# Designing a minibinder against a bacterial cupin domain-containing protein

The target, a bacterial cupin domain-containing protein: MSNLPVAVDLYSLAIDAASPGPQWGLETDDLNATLLVWPAGEGVAEHVNDEVDVLIVGVEGEGAVTVDGRRVPLGAGQTILVPKGSLRSVTATTPRFGHLNVHRRRRKLAVGTIPNRQANGNEQFHP

The starting design, a 65-residue minibinder: QEYNSDDFEGVKAFADYSKPNTYHLYYTRKDGTLIKAPEPSTTKLKEGDIVTDKDGKEYPVTLID

Co-folded model of the target and the binder:
């Protein structure tokens, strides 16, 4: 662990990216942050995350963030909240799109705790 | 590509939605830069599952969205 905070130049990391996908990240007990960079037409395929809200911050270029069917352009210096449970995707619309995703750490089940009802469709259980 | 696992502080998992239970793994260097592991995980992962690098070092995985 560093004794001094160090600023990170996300823009430089984005323009210097050598391959698609995650480039840089950090994690603490509370937070996860990841810089992702995509060439035109690439991104994150449509999916649902039921666990965490994701704040997406545009860093370089422009992409489209689609949330529950609503397509929102996101460029450098702009941010969008993607709530947990939403159906989302990300696609780069310029030759390169860099974005920072920030969310809380996912929780683990505590020892001796009965988990919440799962929505997997096969089983439910009660204490 | 050659890398020294002594520099890795963590592992992030990024899901590959084109395949079942498939995650691309990224080792986190001390400065936060990421190194993509050569092979994906084909076992479903959850936050905190243990992943082992090529040198036998173990890391609790962090899922990223």
């Amino acid at each position: 662990m560093s004794n001094l905070p160090v600023a990170v130049d996300l823009y430089s990391l984005a323009i210097d990216a050598a391959s698609p996908g995650p480039q840089w990240g950090l994690e603490t007990d509370d937070l996860n942050a990841t810089l992702l960079v995509w060439p035109a037409g690439e991104g994150v395929a449509e999916h649902v995350n039921d666990e965490v809200d994701v704040l997406i911050v545009g860093v370089e270029g422009e992409g489209a963030v689609t949330v529950d069917g609503r397509r929102v352009p996101l460029g450098a210096g702009q941010t969008i909240l993607v709530p947990k449970g939403s159906l989302r995707s990300v696609t780069a619309t310029t030759p390169r799109f860099g974005h920072l995703n920030v969310h809380r750490r996912r929780r683990k089940l505590a020892v001796g705790t009965i988990p919440n009802r799962q929505a997997n469709g096969n089983e439910q259980f009660h204490p | 590509q050659e890398y020294n696992s002594d520099d890795f502080e963590g592992v992030k998992a990024f899901a590959d939605y084109s395949k079942p239970n498939t995650y691309h793994l990224y080792y986190t260097r001390k400065d936060g830069t990421l190194i993509k592991a050569p092979e994906p995980s084909t076992t479903k992962l959850k936050e905190g599952d243990i992943v082992t690098d090529k040198d036998g070092k173990e890391y609790p995985v962090t899922l990223i969205d």

All structures here, and every judgment of whether a swap strengthens, weakens or preserves binding, come from computation rather than measurement.

## 1. G10V

The computed reading of G10V is a gain in affinity. Gly10, in the binder's first strand, only grazes target Glu27, whereas valine rests against it. Valine also suits a β-strand better than flexible glycine does, so both packing and a steadier strand may contribute. Elsewhere, binder Asp65 gains a salt bridge with target Arg106, and binder Thr62 moves its hydrogen bond from target Glu27 to Arg105. This design becomes the incumbent, the best so far and the base for the next swap.

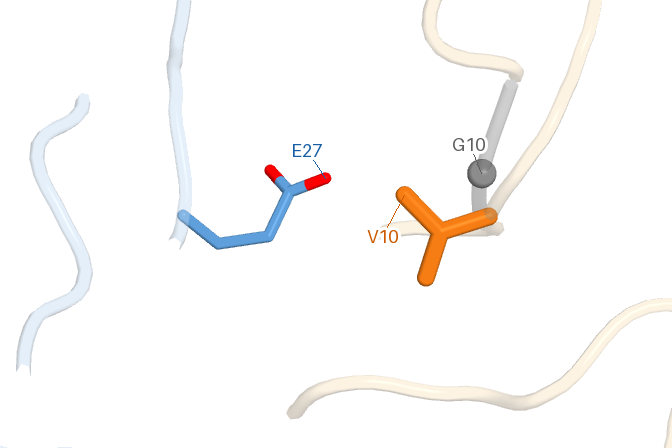
G10V beside target Glu27, with the old side chain in gray, the new one in orange and target residues in blue. Only one of the repeated predictions is pictured each time, with dashes for its possible hydrogen bonds; only those that persist from model to model count as bonds in the text.

## 2. K12R+F14Y+I64K

Following K12R+F14Y+I64K, predicted binding is greatly reduced. The binder settles differently, and its Arg12 keeps the contact with target Gly25 but not lysine's bonds to Leu26, Glu27 and Asn32. Binder Tyr14 hydrogen-bonds to target Thr34, giving up phenylalanine's contacts with Leu36, Trp38 and Val44. Binder Lys64 leaves target Pro22 and Thr34 to pair with Glu27. Lost nonpolar packing is a plausible cause, but this design cannot apportion blame among the swaps.

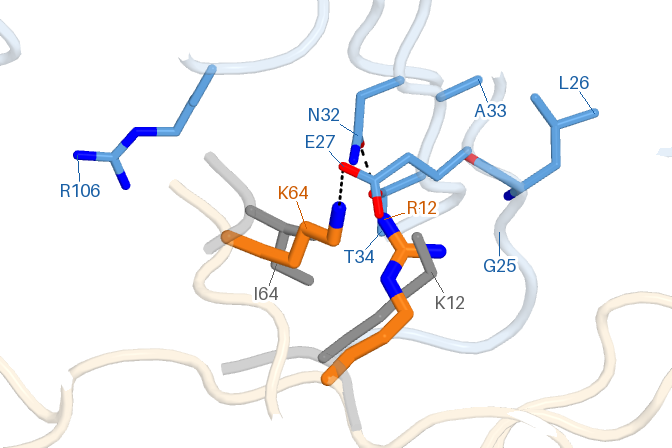
K12R and I64K among target residues including Gly25, Glu27, Asn32 and Thr34.

## 3. I64L

With I64L, the target is expected to be bound less well than by the incumbent. Ile64, near the binder's C-terminus, lies against target Pro22 and Thr34, while leucine reaches only Thr34. Neighboring Asp65 also loses its salt bridge to target Arg106. The two side chains are isomers that branch at different carbons, which suggests that this site selects for shape as well as hydrophobicity.

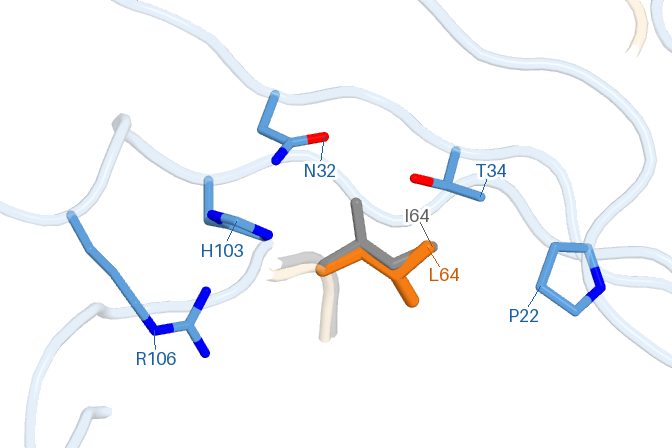
I64L with target Pro22, Asn32, Thr34, His103 and Arg106.

## 4. G32W

The computed call for G32W is a large loss of binding. Gly32, in the binder's third strand, makes a main-chain hydrogen bond with target Gly25. With tryptophan there, the complex cannot be modelled reliably, so its contacts are unknown. A reasonable inference is that two backbones lying this close leave no room for an indole ring.

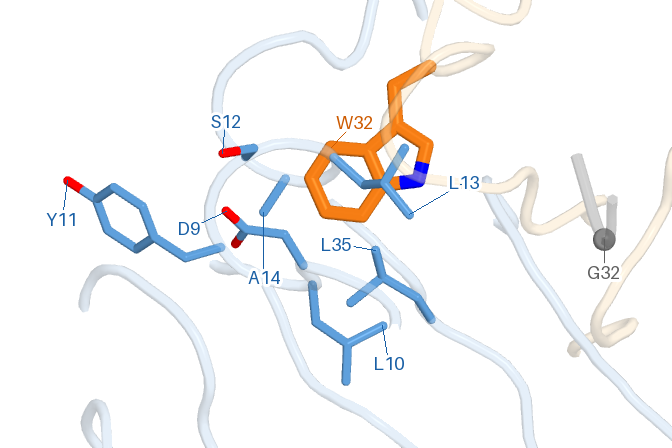
The G32W variant overlaid on the earlier design's pose, with target Asp9 through Ala14 and Leu35.

## 5. Y26D+L63P+I64W

The Y26D+L63P+I64W variant is predicted to bind far less avidly than the incumbent, and no dependable binding arrangement emerges. In the incumbent, Tyr26 and Ile64 both touch target Pro22, while the Leu63 backbone bonds to target Asn32 and Arg106. Aspartate replaces an aromatic surface with a charge, proline removes a backbone NH, and tryptophan adds bulk. Any of these could be responsible.

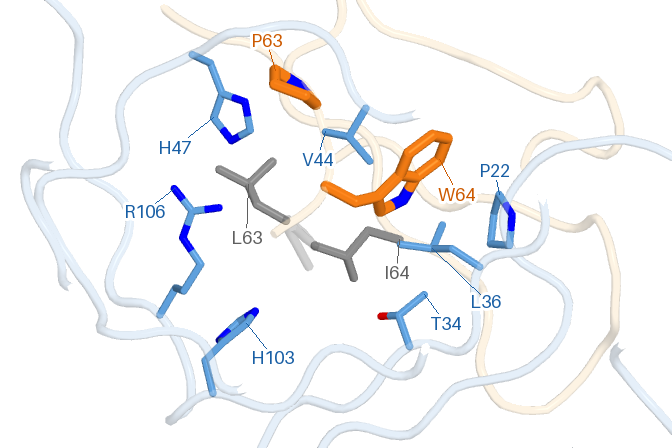
I64W and L63P among target residues including Pro22, Thr34, His103 and Arg106.

## 6. G32V

In the G32V variant, the binder's modelled hold on the target is much weaker. The main-chain bond to target Gly25 disappears, and valine finds no lasting contact in its place. The binder is repositioned, and its Lys12 loses the salt bridge with target Glu27. Since both a modest and a large side chain fare badly, position 32 probably needs glycine's small size or backbone freedom.

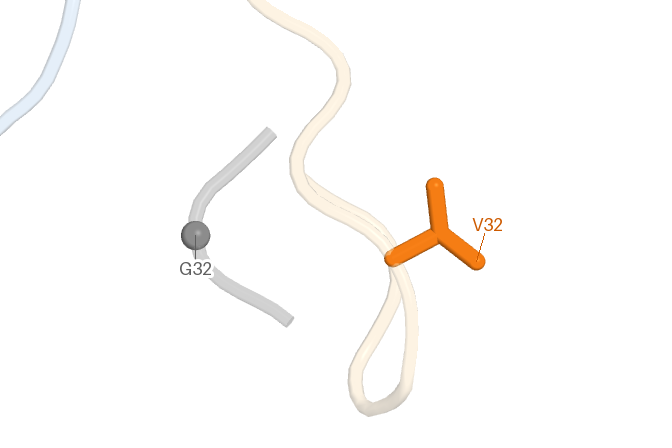
G32V, with the old binder overlaid on the new pose and no target residue near enough to draw.

## 7. E47R

The prediction for E47R is a loss in affinity. Glu47, in a binder loop, forms a salt bridge with target Arg105, at the start of a run of basic residues. Arginine places a like charge beside Arg105 instead, although it bonds to the target's Arg106 backbone and pairs with Glu27. Binder Lys12 and Val10, meanwhile, lose their grip on Glu27. The new contacts apparently do not repay the loss of the original ones.

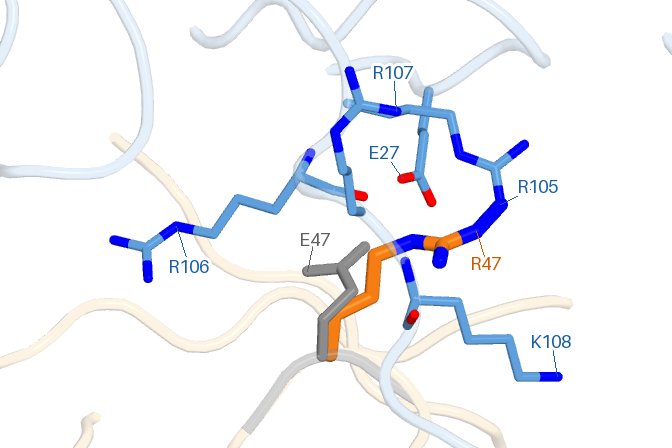
E47R with target Glu27 and Arg105 through Lys108, the old binder overlaid on the new pose.

## 8. K12R

Following K12R alone, predicted binding is enhanced. Arg12, in the binder's first strand, preserves lysine's contacts with target Gly25, Leu26, Glu27 and Asn32, and adds hydrogen bonds to Thr34 and the Ala33 backbone. Its guanidinium group keeps the positive charge while offering more hydrogen-bond donors, which likely explains the gain. The loss in design 2 therefore probably arose from the other swaps or from the combination. G10V+K12R becomes the incumbent.

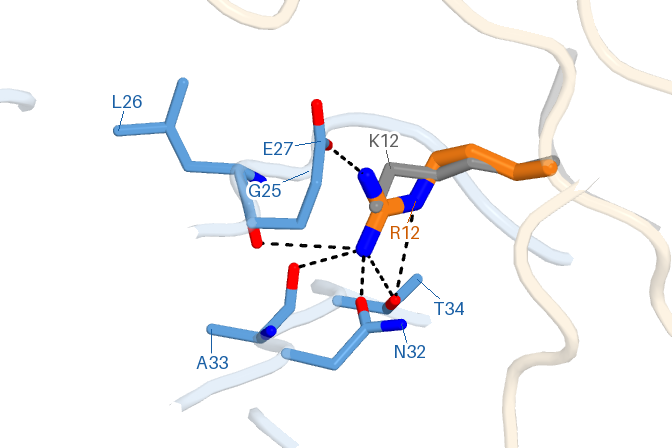
K12R with target Gly25, Leu26, Glu27, Asn32, Ala33 and Thr34.

## 9. A37V

With A37V, the target is expected to be bound about as well as by the incumbent. Ala37, in a binder loop, has no persistent partner, whereas valine reaches target Phe125. However, the binder moves, and its Arg12 loses the bonds to target Ala33 and Thr34. The gains and losses may simply cancel, and the swap is not kept.

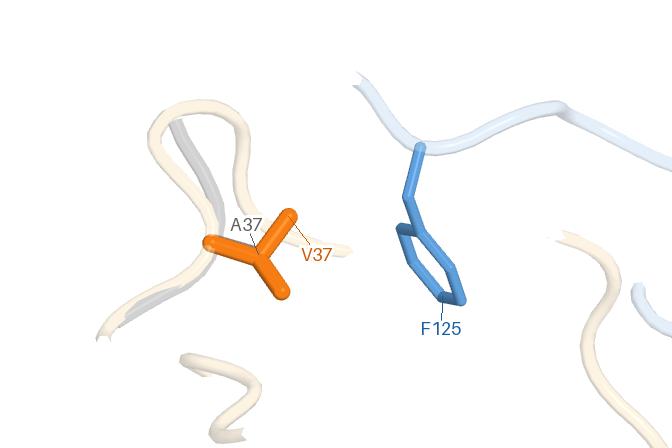
A37V beside target Phe125.

## 10. T28V

The computed call for T28V is a loss of binding. At this position in the binder's second strand, threonine and valine both merely brush target Gly25. No contact is lost, and binder Leu34 even gains a main-chain bond with target Gln23, so the contacts do not explain the result. The threonine hydroxyl may serve the binder's own structure.

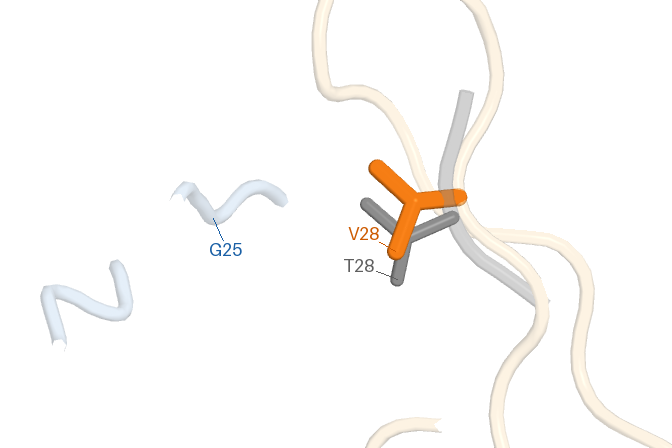
T28V beside target Gly25.

## 11. E47I

The E47I variant is predicted to bind far less avidly than the incumbent. Like glutamate, isoleucine lies against target Arg106 and Arg107, but it cannot form the salt bridge with Arg105. Binder Arg12 and Val10 also lose their contacts with target Glu27, which binder Thr62 takes up. Nonpolar contact appears to be a poor substitute for an acid here.

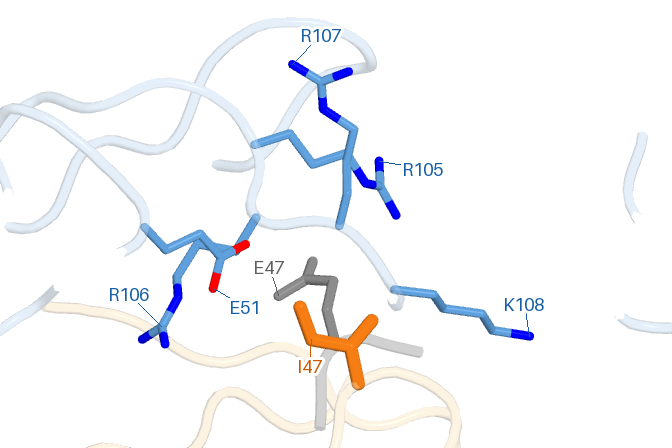
E47I with target Glu51 and Arg105 through Lys108.

## 12. I64Y

In the I64Y variant, the modelled hold on the target is much weaker. Tyrosine still touches target Pro22 and Thr34, so the damage shows in its neighbors: binder Phe14 loses target Pro22 and Leu36, and binder Asp65 loses its salt bridge to Arg106. The larger ring probably crowds a patch that binder positions 14 and 64 share. As with leucine, a hydrophobic surface is not enough.

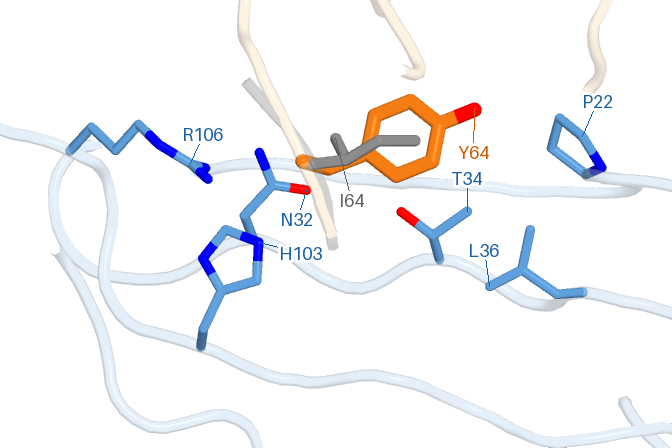
I64Y among target residues including Pro22, Thr34, Leu36 and Arg106.

## 13. E47K

The computed reading of E47K is a large loss in affinity. Lysine stays against target Arg106 and Arg107, but brings a positive charge to this basic loop and forfeits the bridge to Arg105. Binder Arg12 again parts from target Glu27. Lysine makes none of the compensating polar contacts seen with E47R, which may be why its penalty is steeper, though the two face different incumbents.

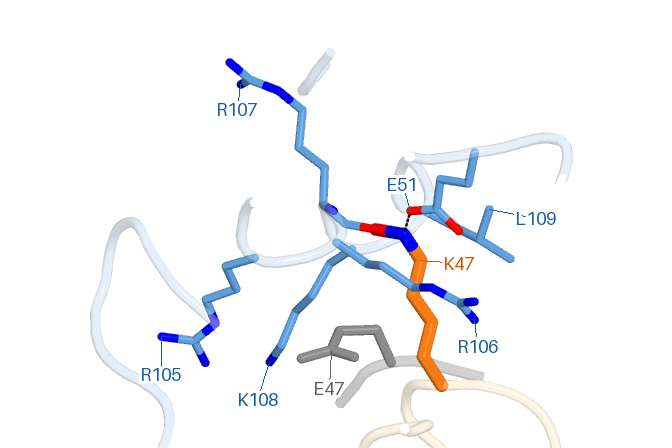
E47K with target Glu51 and Arg105 through Leu109.

## 14. E47A

Following E47A, predicted binding is greatly reduced. Alanine retains only the contact with target Arg106, the binder changes position, and the bridge from binder Arg12 to target Glu27 breaks once more. This swap is informative because alanine adds neither bulk nor positive charge. The common fault at position 47 is thus most likely the missing carboxylate, which seems to hold nearby contacts in place as well.

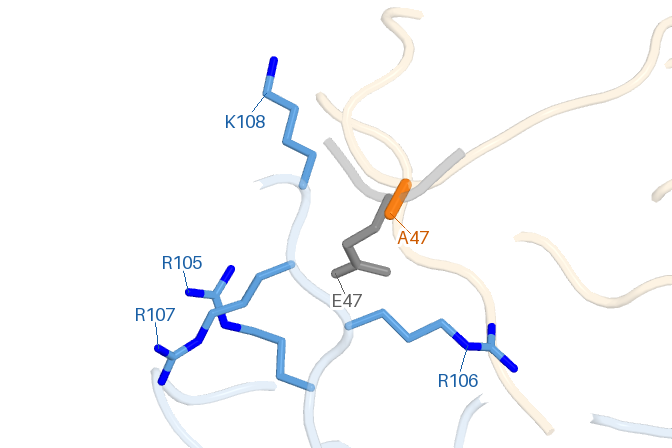
E47A with target Arg105 through Lys108.

## 15. L34K

With L34K, the target is expected to be bound less well than by the incumbent. Leu34, in the binder's third strand, covers target Pro22, Gln23 and Trp24. Lysine keeps only Gln23, hydrogen-bonding to its backbone. The binder also shifts, and its Arg12 loses target Gly25, Asn32 and Ala33. The proline and tryptophan rings presumably favor a compact nonpolar partner over a flexible charged one.

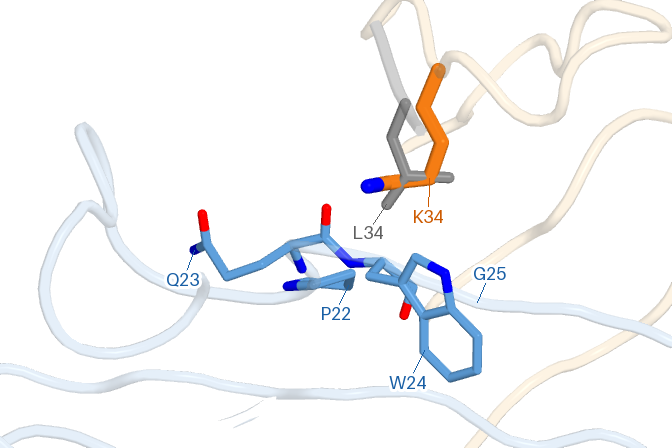
L34K with target Pro22 through Gly25.

## 16. Y17A

The computed call for Y17A is a loss of binding. Tyr17 extends from a binder loop to lie against target Val44 and His47, whereas alanine only skims Ala45 and Glu46. Binder Asp65 also trades its links to target His103 and Arg106 for a hydrogen bond with His47. The aromatic ring probably supplies reach and surface that a methyl group cannot.

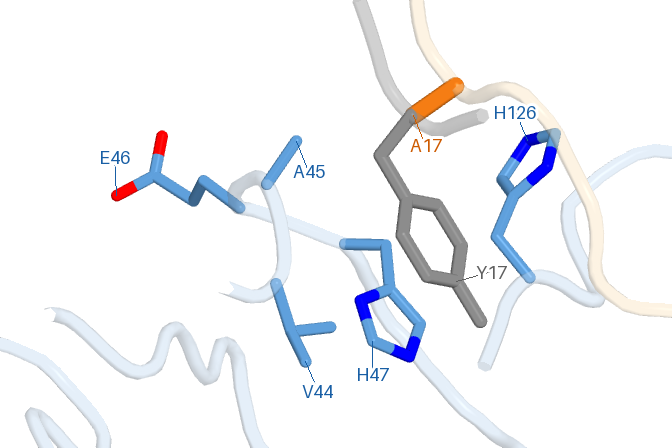
Y17A with target Val44 through His47 and His126.

## 17. T62P

The T62P variant is predicted to bind far less avidly than the incumbent. Thr62, in the binder's fifth strand, hydrogen-bonds to target Asn32 and Arg105. Proline makes only glancing contact with these and Glu27, and the binder sits differently. Proline has no hydroxyl and also tends to disrupt strands, so either effect could account for the loss.

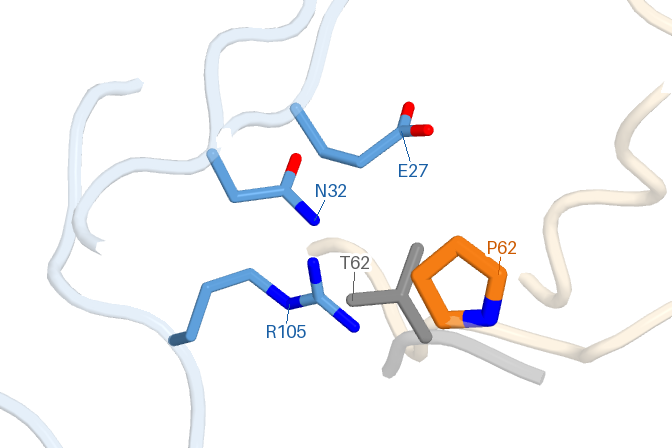
T62P with target Glu27, Asn32 and Arg105.

## 18. L63R

In the L63R variant, the modelled hold on the target is essentially unchanged. Like leucine, binder Arg63 lies along target Arg106 and bonds to it through the backbone, although the bond to Asn32 goes. It gains a salt bridge with target Glu51 but brings a like charge near Arg106, and binder Arg12 loses target Ala33 and Thr34. These effects may offset one another, and the incumbent stays.

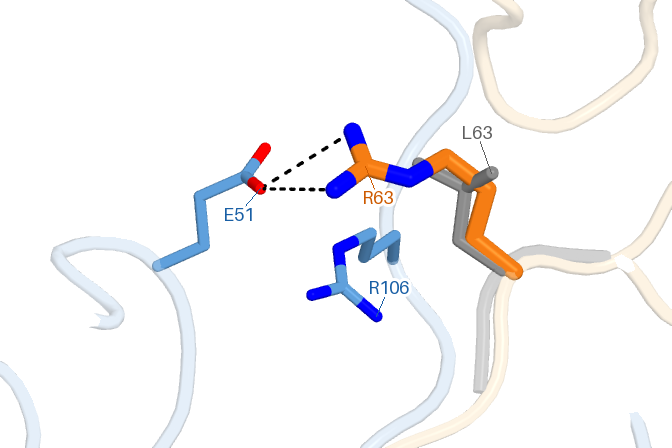
L63R with target Glu51 and Arg106.

## 19. E9I+A13V+T43I

The prediction for E9I+A13V+T43I is a gain in affinity. None of the original residues has a lasting contact with the target. Afterward, binder Ile9 grazes target Glu27, binder Ile43 grazes target Gln118 from a loop, and binder Val13 still touches nothing steadily. Binder Tyr17 moves from target Val44 to Ala45. Such small changes do not explain the gain. The β-branched residues at 9 and 13 may steady the binder's first strand, but no swap can be credited separately. All three are kept.

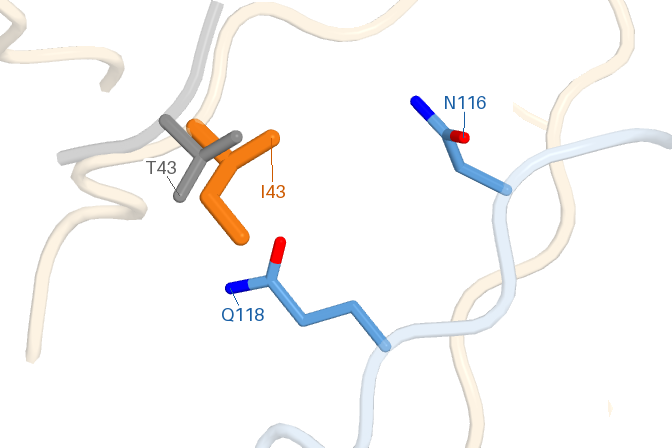
T43I with target Asn116 and Gln118.

## The final design

The best design overall carries E9I+G10V+K12R+A13V+T43I. It is predicted to bind far better than the starting design, and its interface is modelled with confidence.

Its sequence: QEYNSDDFIVVRVFADYSKPNTYHLYYTRKDGTLIKAPEPSTIKLKEGDIVTDKDGKEYPVTLID

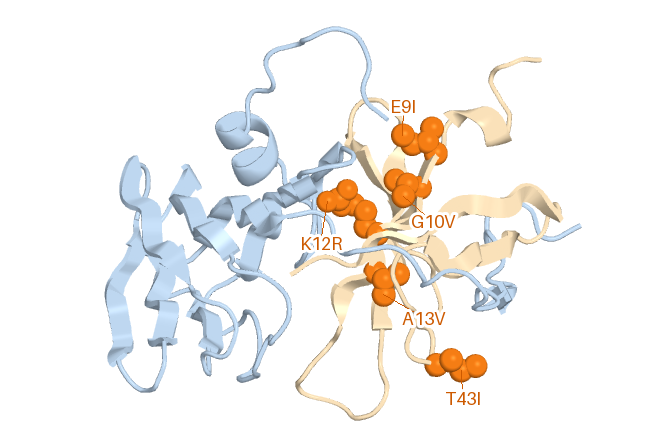
The whole final complex, with the target in pale blue, the binder in pale orange and side chains that differ from the start as orange spheres.

## What this target wants from a binder

Along target residues 25 to 34, the predictions favor a close approach and a network of polar contacts. Binder Gly32 meets the backbone of target Gly25, binder Val10 rests on target Glu27, and binder Arg12 links target Glu27, Asn32, Ala33 and Thr34.

Around target Pro22, they favor well-fitted nonpolar side chains. The binder supplies Phe14, Tyr26, Leu34 and Ile64, with the clearest evidence for leucine at 34 and isoleucine at 64. Nearby, binder Tyr17 provides a ring against target His47.

At the target's basic loop, they favor an acid at binder position 47 to pair with Arg105, supported by hydrogen bonds from binder Thr62 and a bridge from binder Asp65 to Arg106. The final model also shows binder Ile50 and Thr52 pairing with the target backbone at Asn116 and Gln118, and binder Glu58 bridging to target Arg117, though no swap tests these contacts.

On the binder, the predictions argue against bulk at 32, a neutral or basic residue at 47, leucine or tyrosine at 64, lysine at 34, alanine at 17, proline at 62 and valine at 28. Positions 37 and 63 tolerate valine and arginine respectively, without predicted benefit. A new contact appears most useful when, as with Arg12, it leaves the existing ones intact.